# Side-chain swaps in a minibinder against a Maricaulis adhesin

The starting design was a helical minibinder of 92 residues, seated on the loops of its target, the head GIN domain of a putative auto-transporter adhesin from Maricaulis.

Target sequence: MRNLVLTAVAAATMSAGLAAAEDVQQLDLTGFDRINAGGGYQLIVTVGETWSVNIEGDAGDFDRLKAEVDGDELALRQRTRLFQRNRGLDLTVRVTMPAVEALDFHRGVASHVSGIATDTLSVEVSTGAEVQLSGTCGRLDLDLSTGGMLRARDLVCESVDIDSSTGGDARVFASERAEASASTGAMIRIFGQPAERETRASMGGDIRFDRGD

Starting binder sequence: DHADEEFVEDVMFLMFEQPPELQLIALEMGLDRMIRRLRKAAREVFADSPEHERRMLALFDRLERALKEGAPDEEFRRIAEEMMRVAVEHDQ

Here is the predicted structure of the unmutated complex.
Amino acid sequence: MRNLVLTAVAAATMSAGLAAAEDVQQLDLTGFDRINAGGGYQLIVTVGETWSVNIEGDAGDFDRLKAEVDGDELALRQRTRLFQRNRGLDLTVRVTMPAVEALDFHRGVASHVSGIATDTLSVEVSTGAEVQLSGTCGRLDLDLSTGGMLRARDLVCESVDIDSSTGGDARVFASERAEASASTGAMIRIFGQPAERETRASMGGDIRFDRGD
Amino acid sequence: DHADEEFVEDVMFLMFEQPPELQLIALEMGLDRMIRRLRKAAREVFADSPEHERRMLALFDRLERALKEGAPDEEFRRIAEEMMRVAVEHDQ
């Protein structure tokens, strides 16, 4: 932040203004290469470093987010009450992990996953989740549904296999091959001008191959 | 069961935040099948209170009509608010 280093006289004012910090809870969770996340919070994932999991934000909301590792999967879930409105949490979860194989995002979670470098990546985005991915991959297996939104133009994959339904909206990059199915009002936009293409659209589904950049 | 509870959670989220997507689910799954799943979940949740169960099932009838007739988003939010009122009263 540029204003933090303004002047020595202003340092006390800037330091006092910056002392109003959010709380942080560090979790000792390791050993995962998959994430399953849902709920009204932000999730920021950096791939390519050792495991860490930190929850930042309003400490009053910490107990409303359940975080655990089951086998090789990090599960992040907002605690909810049935038949009630479960307000969004004022939290940001920051995760680092050495490698990623699968991501399952749902129920309104807003996520950005960067540093991806993998041979095969499986991604599911549903129920209003909004996800941005970046990095590289060999093959992307993607399933979108129920208003899920994926922006992965900056995830450079050789091939993609996409199924989008129920209003799912995907933007992806494939350099060599794309297989795409869109139904029930879903939209798929494929960048990278792949030479091999197989598409199927039904019930108002729309698939487009765009020239990027 | 857990699958039906997760479905109710999705429906409640959509009624408050994204009602158009709920209408797409009804189109894809079939309205009768969708409402049957919701009724089954409500019978399990309100098994100990026939009065709250009846009120919730009546709200599913209202939801069924709203989906069939393509009601405006505000109607779905009103239905969800009434469902929440029933659930809150049941917990007291």
């Amino acid at each position: 932040m540029r204003n933090l280093v303004l002047t020595a006289v202003a340092a006390a004012t800037m330091s006092a203004g910056l002392a109003a910090a959010e709380d942080v809870q560090q979790l000792d969770l390791t050993g995962f290469d998959r994430i399953n996340a849902g709920g009204g919070y932000q999730l920021i994932v950096t791939v390519g470093e050792t495991w860490s999991v930190n929850i930042e934000g309003d400490a009053g909301d910490f107990d409303r987010l359940k975080a655990e590792v089951d086998g090789d999967e990090l599960a992040l879930r907002q605690r909810t009450r049935l038949f009630q409105r479960n307000r969004g949490l004022d939290l940001t979860v920051r995760v680092t992990m050495p490698a990623v194989e699968a991501l399952d995002f749902h129920r309104g979670v807003a996520s950005h996953v960067s540093g991806i470098a993998t041979d095969t990546l499986s991604v599911e985005v549903s129920t209003g989740a909004e996800v941005q991915l970046s990095g590289t991959c060999g093959r992307l297996d993607l399933d979108l549904s129920t208003g899920g939104m994926l922006r992965a133009r900056d995830l450079v994959c050789e091939s993609v296999d996409i199924d989008s339904s129920t209003g799912g909206d995907a933007r992806v990059f494939a350099s060599e091959r794309a297989e795409a199915s869109a139904s029930t009002g879903a939209m798929i936009r494929i960048f990278g001008q792949p030479a091999e293409r197989e598409t199927r659209a039904s019930m108002g589904g729309d698939i487009r191959f765009d020239r990027g950049d | 069961d857990h699958a039906d509870e997760e479905f109710v959670e999705d429906v409640m989220f959509l009624m408050f935040e994204q009602p158009p997507e709920l209408q797409l689910i009804a189109l894809e799954m079939g309205l009768d099948r969708m409402i049957r799943r919701l009724r089954k979940a409500a019978r399990e949740v309100f098994a100990d209170s026939p009065e709250h169960e009846r009120r919730m099932l009546a709200l599913f009838d209202r939801l069924e009509r709203a989906l069939k007739e393509g009601a405006p988003d505000e109607e779905f939010r009103r239905i969800a608010e009434e469902m929440m009122r029933v659930a809150v009263e049941h917990d007291q």

The binder's first helix ran past target Leu82, Arg85, Arg107 and Thr127, offering acidic side chains to the arginines. Its second helix rested on target Thr146, Gly147 and Thr166, while hydrophobic residues from several helices surrounded target Phe83. All structures and outcomes here came from computation, and none was measured at the bench.

Each design was built on the best one so far, the baseline, and compared with it.

## Val8Trp/Val45Met

Both binder valines lay against target Phe83, and Val8 also met target Leu82. With the two enlarged, predicted binding was far weaker, and no reliable pose emerged. The extra bulk probably crowded the space for Phe83, though neither swap was tested alone.

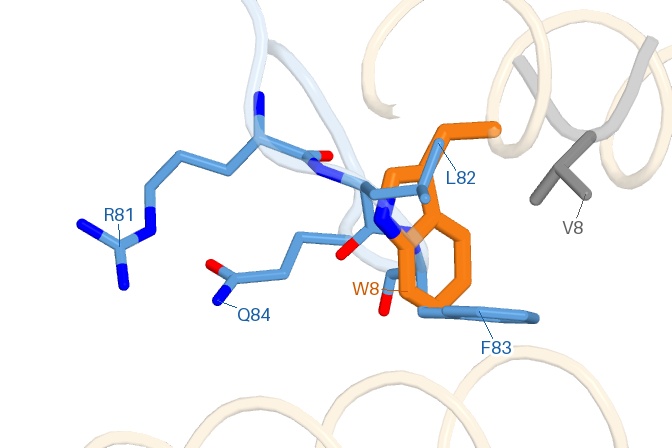
Val8Trp laid onto the baseline pose near target Leu82 and Phe83, with the old side chain gray, the new one orange and target residues blue. Throughout, dashed lines are the polar contacts of just the one model drawn; a bond that most other predictions lack is treated as absent in the text.

## Glu9Phe/Phe16Tyr

Binder Glu9 formed salt bridges with target Arg77 and Arg107 and a hydrogen bond with Thr80, while binder Phe16 leaned on target Arg85. Predicted affinity fell sharply, leaving the binder's placement uncertain. Phenylalanine cannot make the glutamate's polar contacts, but either swap could have been responsible.

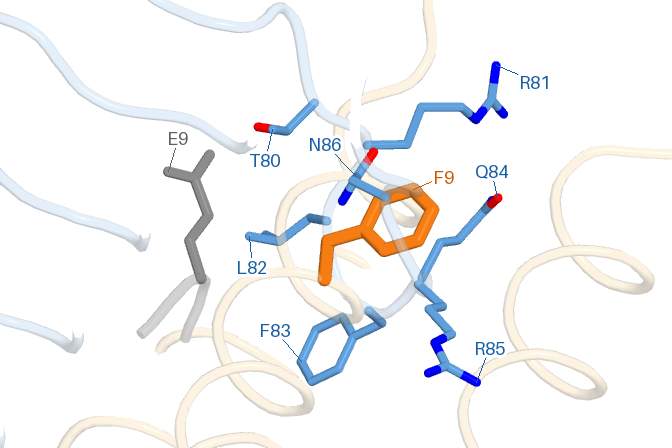
Glu9Phe superimposed on the baseline pose, with the target loop from Thr80 to Asn86.

## Phe16Tyr

Here the only change was a hydroxyl on the binder ring beside target Arg85. The modelled interface deteriorated severely, with no dependable pose. This swap was therefore enough to account for the previous result. The tip of the ring may have had no room for a polar group.

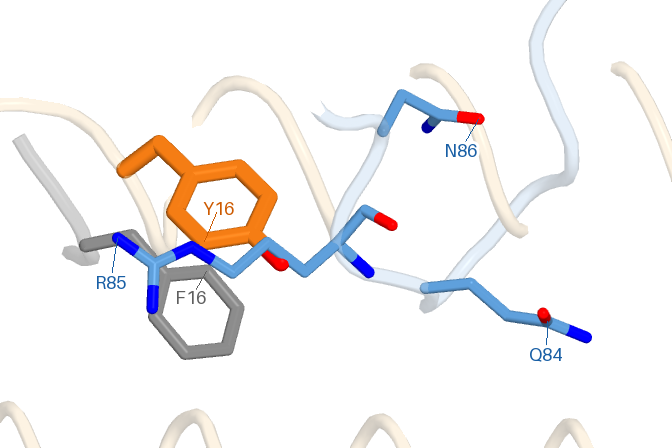
Phe16Tyr on the baseline pose beside target Gln84, Arg85 and Asn86.

## Phe16Ala/Gln18Arg/Asp91Phe

Binder Phe16 contacted target Arg85, the binder's loop residue Gln18 grazed target Gly128, and Asp91 in its fifth helix paired with target Arg81. This design was predicted to bind much more weakly and could not be placed with confidence. Losing both an aromatic contact and a salt bridge is a plausible cause, although the individual effects were not separated.

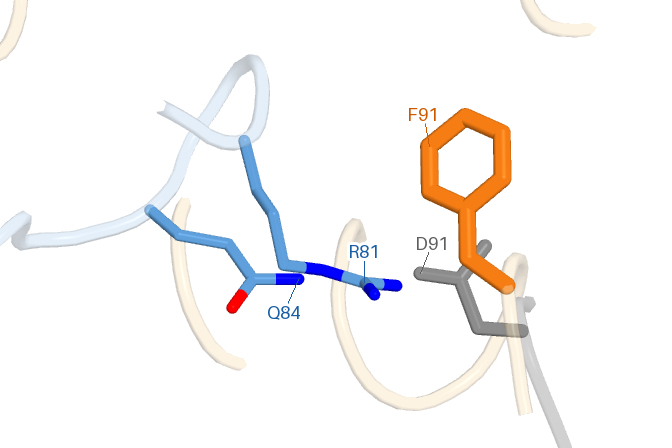
Asp91Phe overlaid on the baseline pose near target Arg81 and Gln84.

## Phe13Tyr/Glu28Asp/Ala41Val

Binder Phe13 covered target Arg107, Gly108 and Thr127, and binder Glu28 hydrogen-bonded to target Thr166. Ala41, in the binder's third helix, had no steady contact with the target. Predicted affinity rose greatly, and all three swaps entered the baseline.

Tyr13 kept the same neighbours, while Asp28 bonded to target Thr184. Val41 now reached target Phe83, as binder Val45 lost touch with it. A snugger pocket or a better placed carboxylate could explain the gain, but the credit belongs to the set.

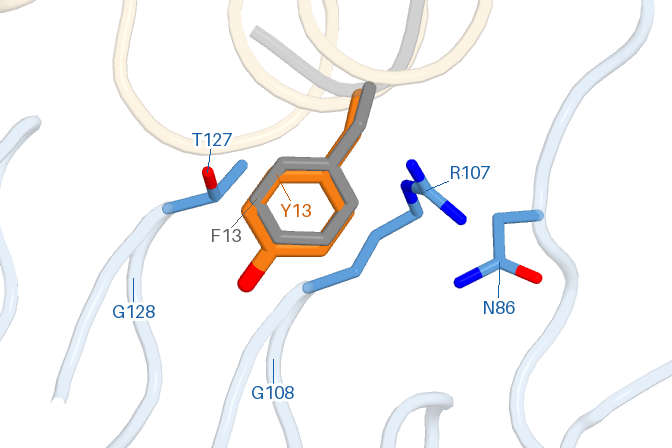
Phe13Tyr with target Arg107, Gly108 and Thr127.

## Asp10Glu

Binder Asp10 made a salt bridge with target Arg107 and sat against Thr127. Lengthening it by one methylene made predicted binding far weaker, and the pose became unreliable. Since the charge was unchanged, the site probably depended on the shorter reach of aspartate.

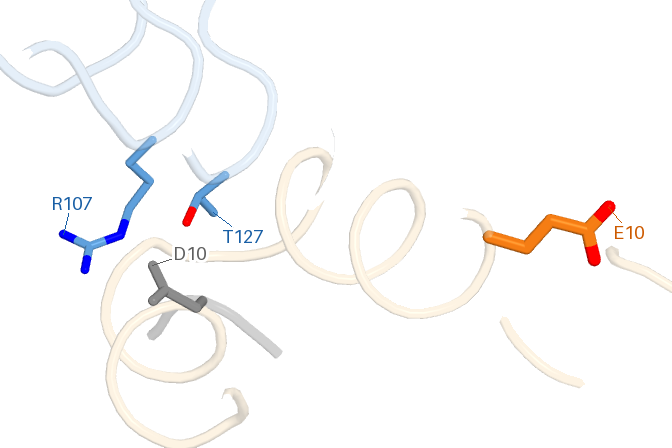
Asp10Glu placed on the baseline pose between target Arg107 and Thr127.

## Leu14Glu/Phe60Arg/Asp91Arg

Binder Leu14 touched target Thr146, and binder Phe60 lined the pocket for target Phe83. Binder Asp91 only brushed target Arg81 and Gln84 in this baseline. Predicted affinity decreased steeply, and no convincing complex formed in the model. Charges at two hydrophobic contacts were likely costly, and Arg91 may also have repelled target Arg81.

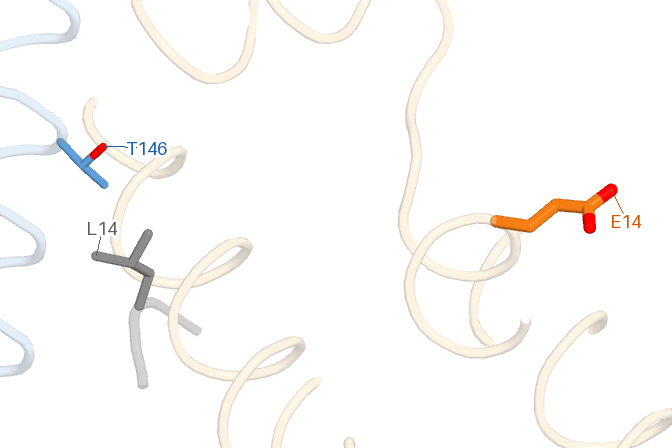
Leu14Glu laid onto the baseline pose beside target Thr146.

## Leu14Glu/Phe16Met

These two residues of the binder's first helix rested on target Thr146 and Arg85, respectively. The modelled interface deteriorated badly, leaving no trustworthy contacts to inspect. Partly burying a carboxylate could have hurt, as could removing the flat ring beside the arginine.

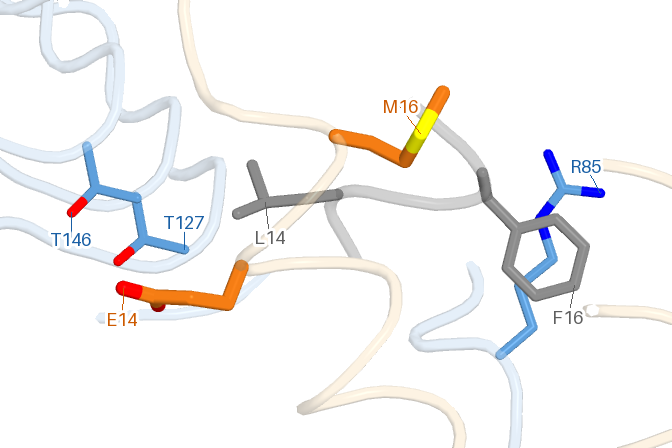
Leu14Glu/Phe16Met on the baseline pose, with target Arg85, Thr127 and Thr146.

## Asp10Asn/Leu14Tyr/Leu27Phe

Binder Asp10 paired with target Arg107, binder Leu14 met target Thr146, and binder Leu27 skimmed target Thr184 and Met203. Predicted binding was much weaker, with the docking uncertain. Asparagine keeps roughly the size of aspartate but gives up the salt bridge, which may have mattered, though the two new rings could also have interfered.

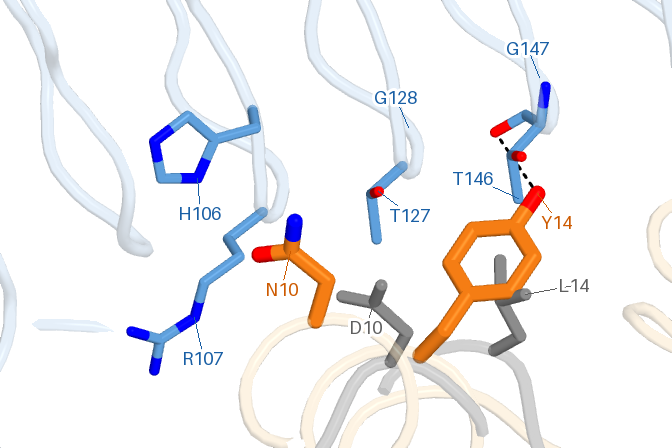
Asp10Asn and Leu14Tyr near target Arg107, Thr127 and Thr146.

## Glu9Val/Glu21Thr

Binder Glu9 had a hydrogen bond to target Thr80, a salt bridge to Arg107 and contact with Leu82. Binder Glu21 lay against target Gly147. Predicted affinity increased, and the pair was carried forward.

Val9 nestled against target Thr80 and Arg107, and Thr21 met target Thr146. Binder Glu6 picked up a salt bridge to Arg107, while binder Leu14 and Ala87 lost their respective contacts with target Thr146 and Phe83. The charge at position 9 was apparently dispensable here, perhaps because Glu6 took over its role.

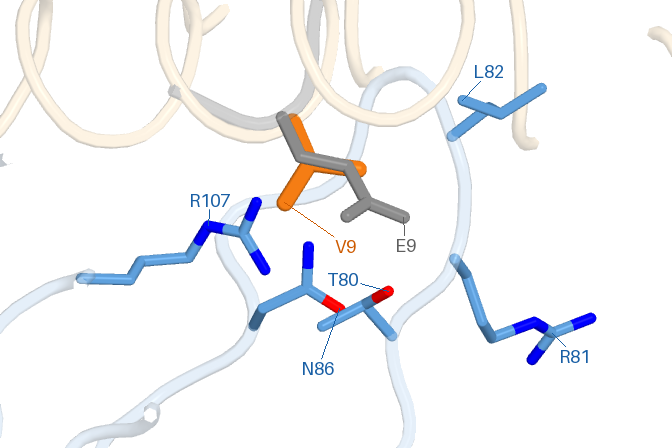
Glu9Val among target Thr80, Leu82 and Arg107.

## Asp10Glu/Thr21His

Binder Asp10 still engaged target Arg107 and Thr127, and binder Thr21 touched target Thr146. The design was predicted to bind far more weakly.

The pose shifted, with Glu10 hydrogen-bonding to target Thr127 and Thr146 in place of the salt bridge, and His21 meeting target Ala110. Binder Val9, Met12 and Tyr13 lost contact with target Thr80, Gln84 and Gly108, respectively. The new bonds seemingly could not repay this displacement. That fits the result for Asp10Glu alone and leaves the histidine's share unknown.

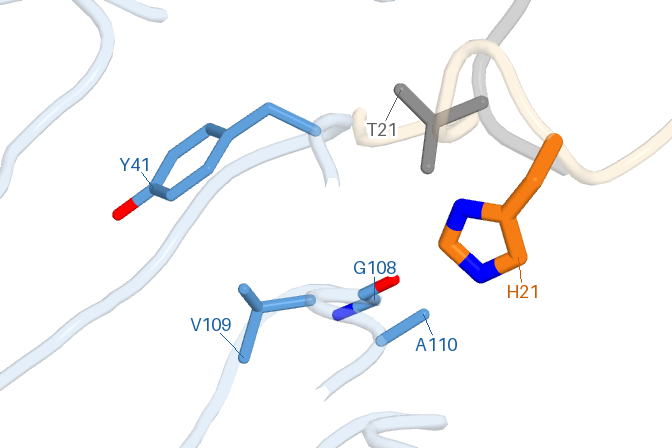
Thr21His, with the old binder laid onto the new pose, near target Tyr41, Val109 and Ala110.

## Glu5Asp

Glu5, near the binder's amino terminus, leaned on target Leu82. Predicted affinity was essentially unchanged, so the baseline kept glutamate. Aspartate made the same contact, suggesting that the extra length mattered little.

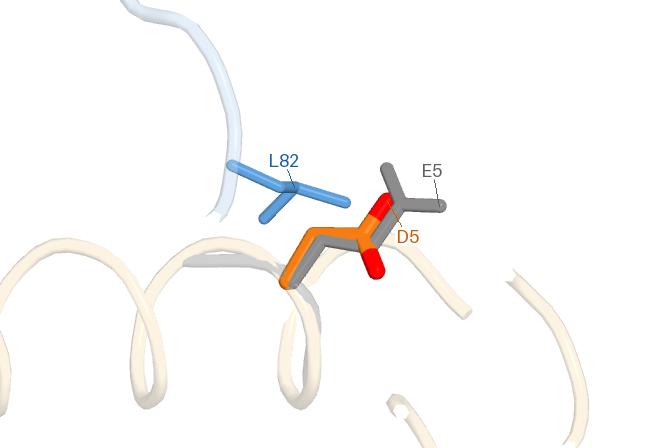
Glu5Asp beside target Leu82.

## Gln18His

Binder Gln18 made only glancing contact with target Gly128, Thr146 and Gly147. The swap left predicted binding about the same and was not retained. Histidine just grazed Gly128, and neither side chain seemed to contribute much.

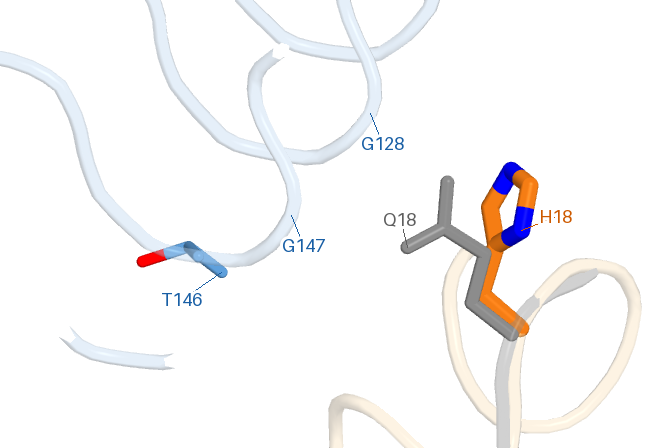
Gln18His with target Gly128, Thr146 and Gly147.

## Phe16Arg/Asp28Arg/Val41Asp

Binder Phe16 lay on target Arg85, binder Asp28 bonded to target Thr166 and Thr184, and binder Val41 touched target Phe83. Predicted affinity fell heavily, and no credible pose remained. Each swap had a possible cost: a positive charge facing Arg85, the loss of a compact acceptor for the threonines, and a carboxylate in a hydrophobic pocket.

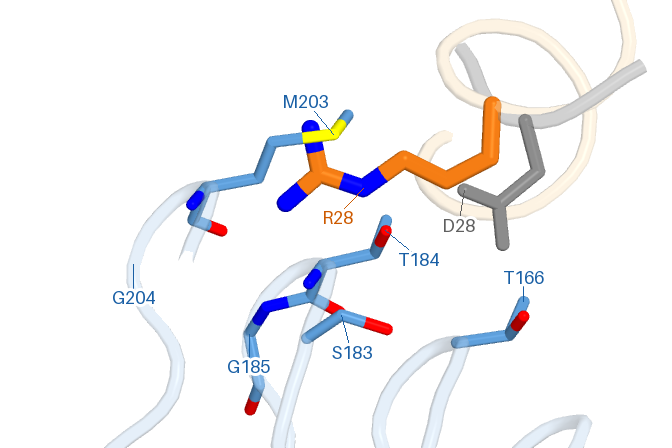
Asp28Arg overlaid on the baseline pose near target Thr166, Thr184 and Met203.

## Glu6Asp

Binder Glu6 held target Arg107 through a salt bridge and a backbone hydrogen bond. Predicted affinity held roughly steady, and the baseline stayed as it was. Asp6 scarcely reached the arginine, so the contacts do not readily explain the tolerance. Binder Asp10 may have been the more important partner for Arg107.

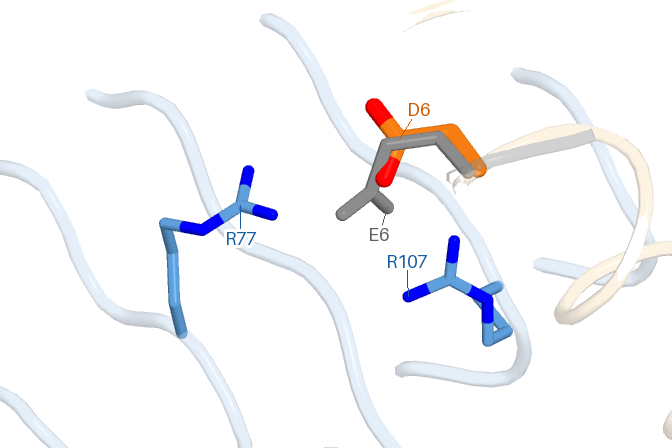
Glu6Asp near target Arg77 and Arg107.

## Met84Ser

Met84, in the binder's fifth helix, rested against target Gln84. With serine there, the modelled interface improved, and this design became the baseline.

Ser84 kept that contact, hydrogen-bonded to the backbone of target Arg85, and made a backbone-to-backbone bond with target Phe83. Binder Ala42 and Ala87 also closed against Phe83, and binder Leu14 met target Thr127. The smaller side chain probably let the target loop come close enough for its main chain to be engaged.

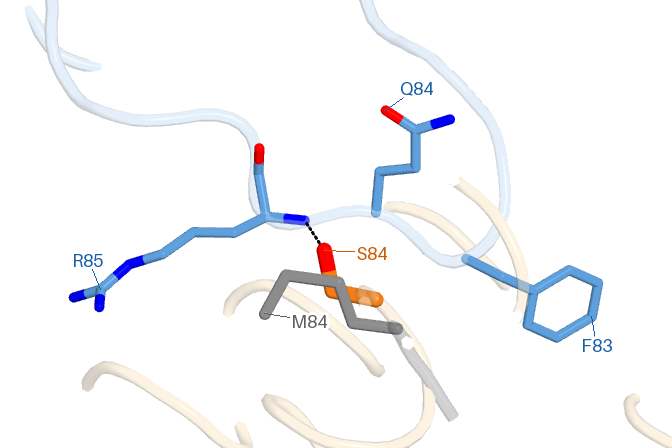
Met84Ser with target Phe83, Gln84 and Arg85.

## Met12Ile/Ile25Ser

Binder Met12 lay across target Phe83 and Gln84, and binder Ile25 covered target Thr146. Predicted binding became much weaker, with no well-defined pose. Branched isoleucine may have fitted poorly where flexible methionine had been, and serine offered less hydrophobic surface, but the two effects could not be told apart.

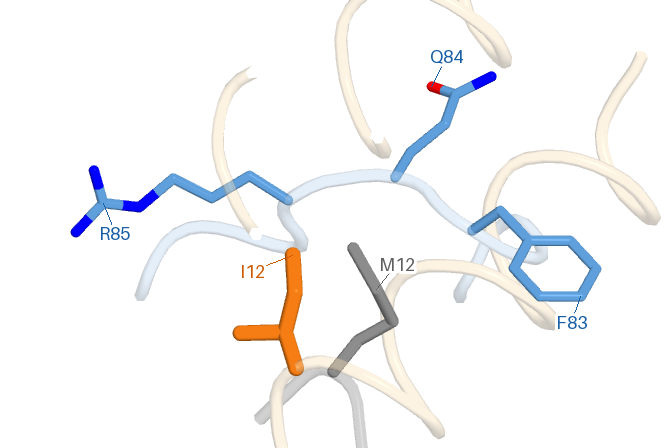
Met12Ile superimposed on the baseline pose beside target Phe83, Gln84 and Arg85.

## What this target wants from a binder

The best design of the series carried Glu9Val/Phe13Tyr/Glu21Thr/Glu28Asp/Ala41Val/Met84Ser. It was predicted to bind far more tightly than the start, with a confidently modelled interface.

Final binder sequence: DHADEEFVVDVMYLMFEQPPTLQLIALDMGLDRMIRRLRKVAREVFADSPEHERRMLALFDRLERALKEGAPDEEFRRIAEEMSRVAVEHDQ

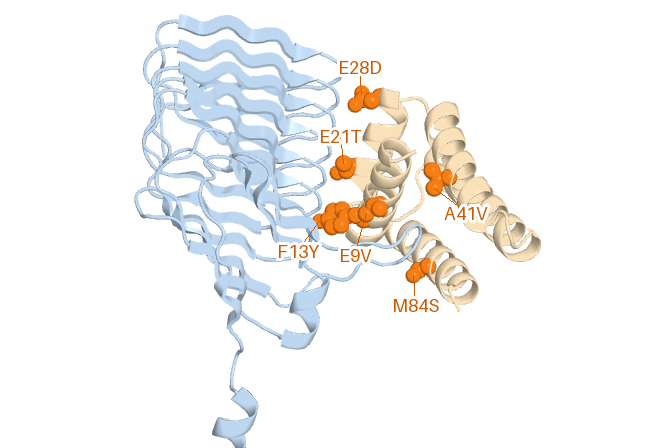
The whole final complex, with the target pale blue, the binder pale orange and side chains that differ from the start as orange spheres.

The predictions favored a hydrophobic pocket for target Phe83, formed by binder Val8, Met12, Val41, Ala42, Phe46, Met56, Phe60 and Ala87. Beside it they favored a small hydrogen-bonding residue, serine, at binder position 84. Along the same target loop, Arg85 was met by binder Phe16 and Glu17, and Arg81 by binder Asp91.

Around target Arg107, the favored arrangement was a short acid at binder position 10, an aromatic ring at 13 and valine at 9. The target's threonines were covered by binder Leu14, Thr21, Leu24 and Ile25, with binder Asp28 accepting hydrogen bonds from target Thr166 and Thr184. The preferences at positions 9, 13, 21, 28 and 41 rested on grouped swaps, so they are individually less certain. Binder positions 5, 6 and 18 each tolerated the one alternative tried.

The clearest things to avoid were Asp10Glu and Phe16Tyr, each of which looked conservative yet sharply lowered predicted affinity on its own. The predictions also went against combinations that put much bulkier residues or charges into the Phe83 pocket, or that made the hydrophobic contacts with the target's threonines polar.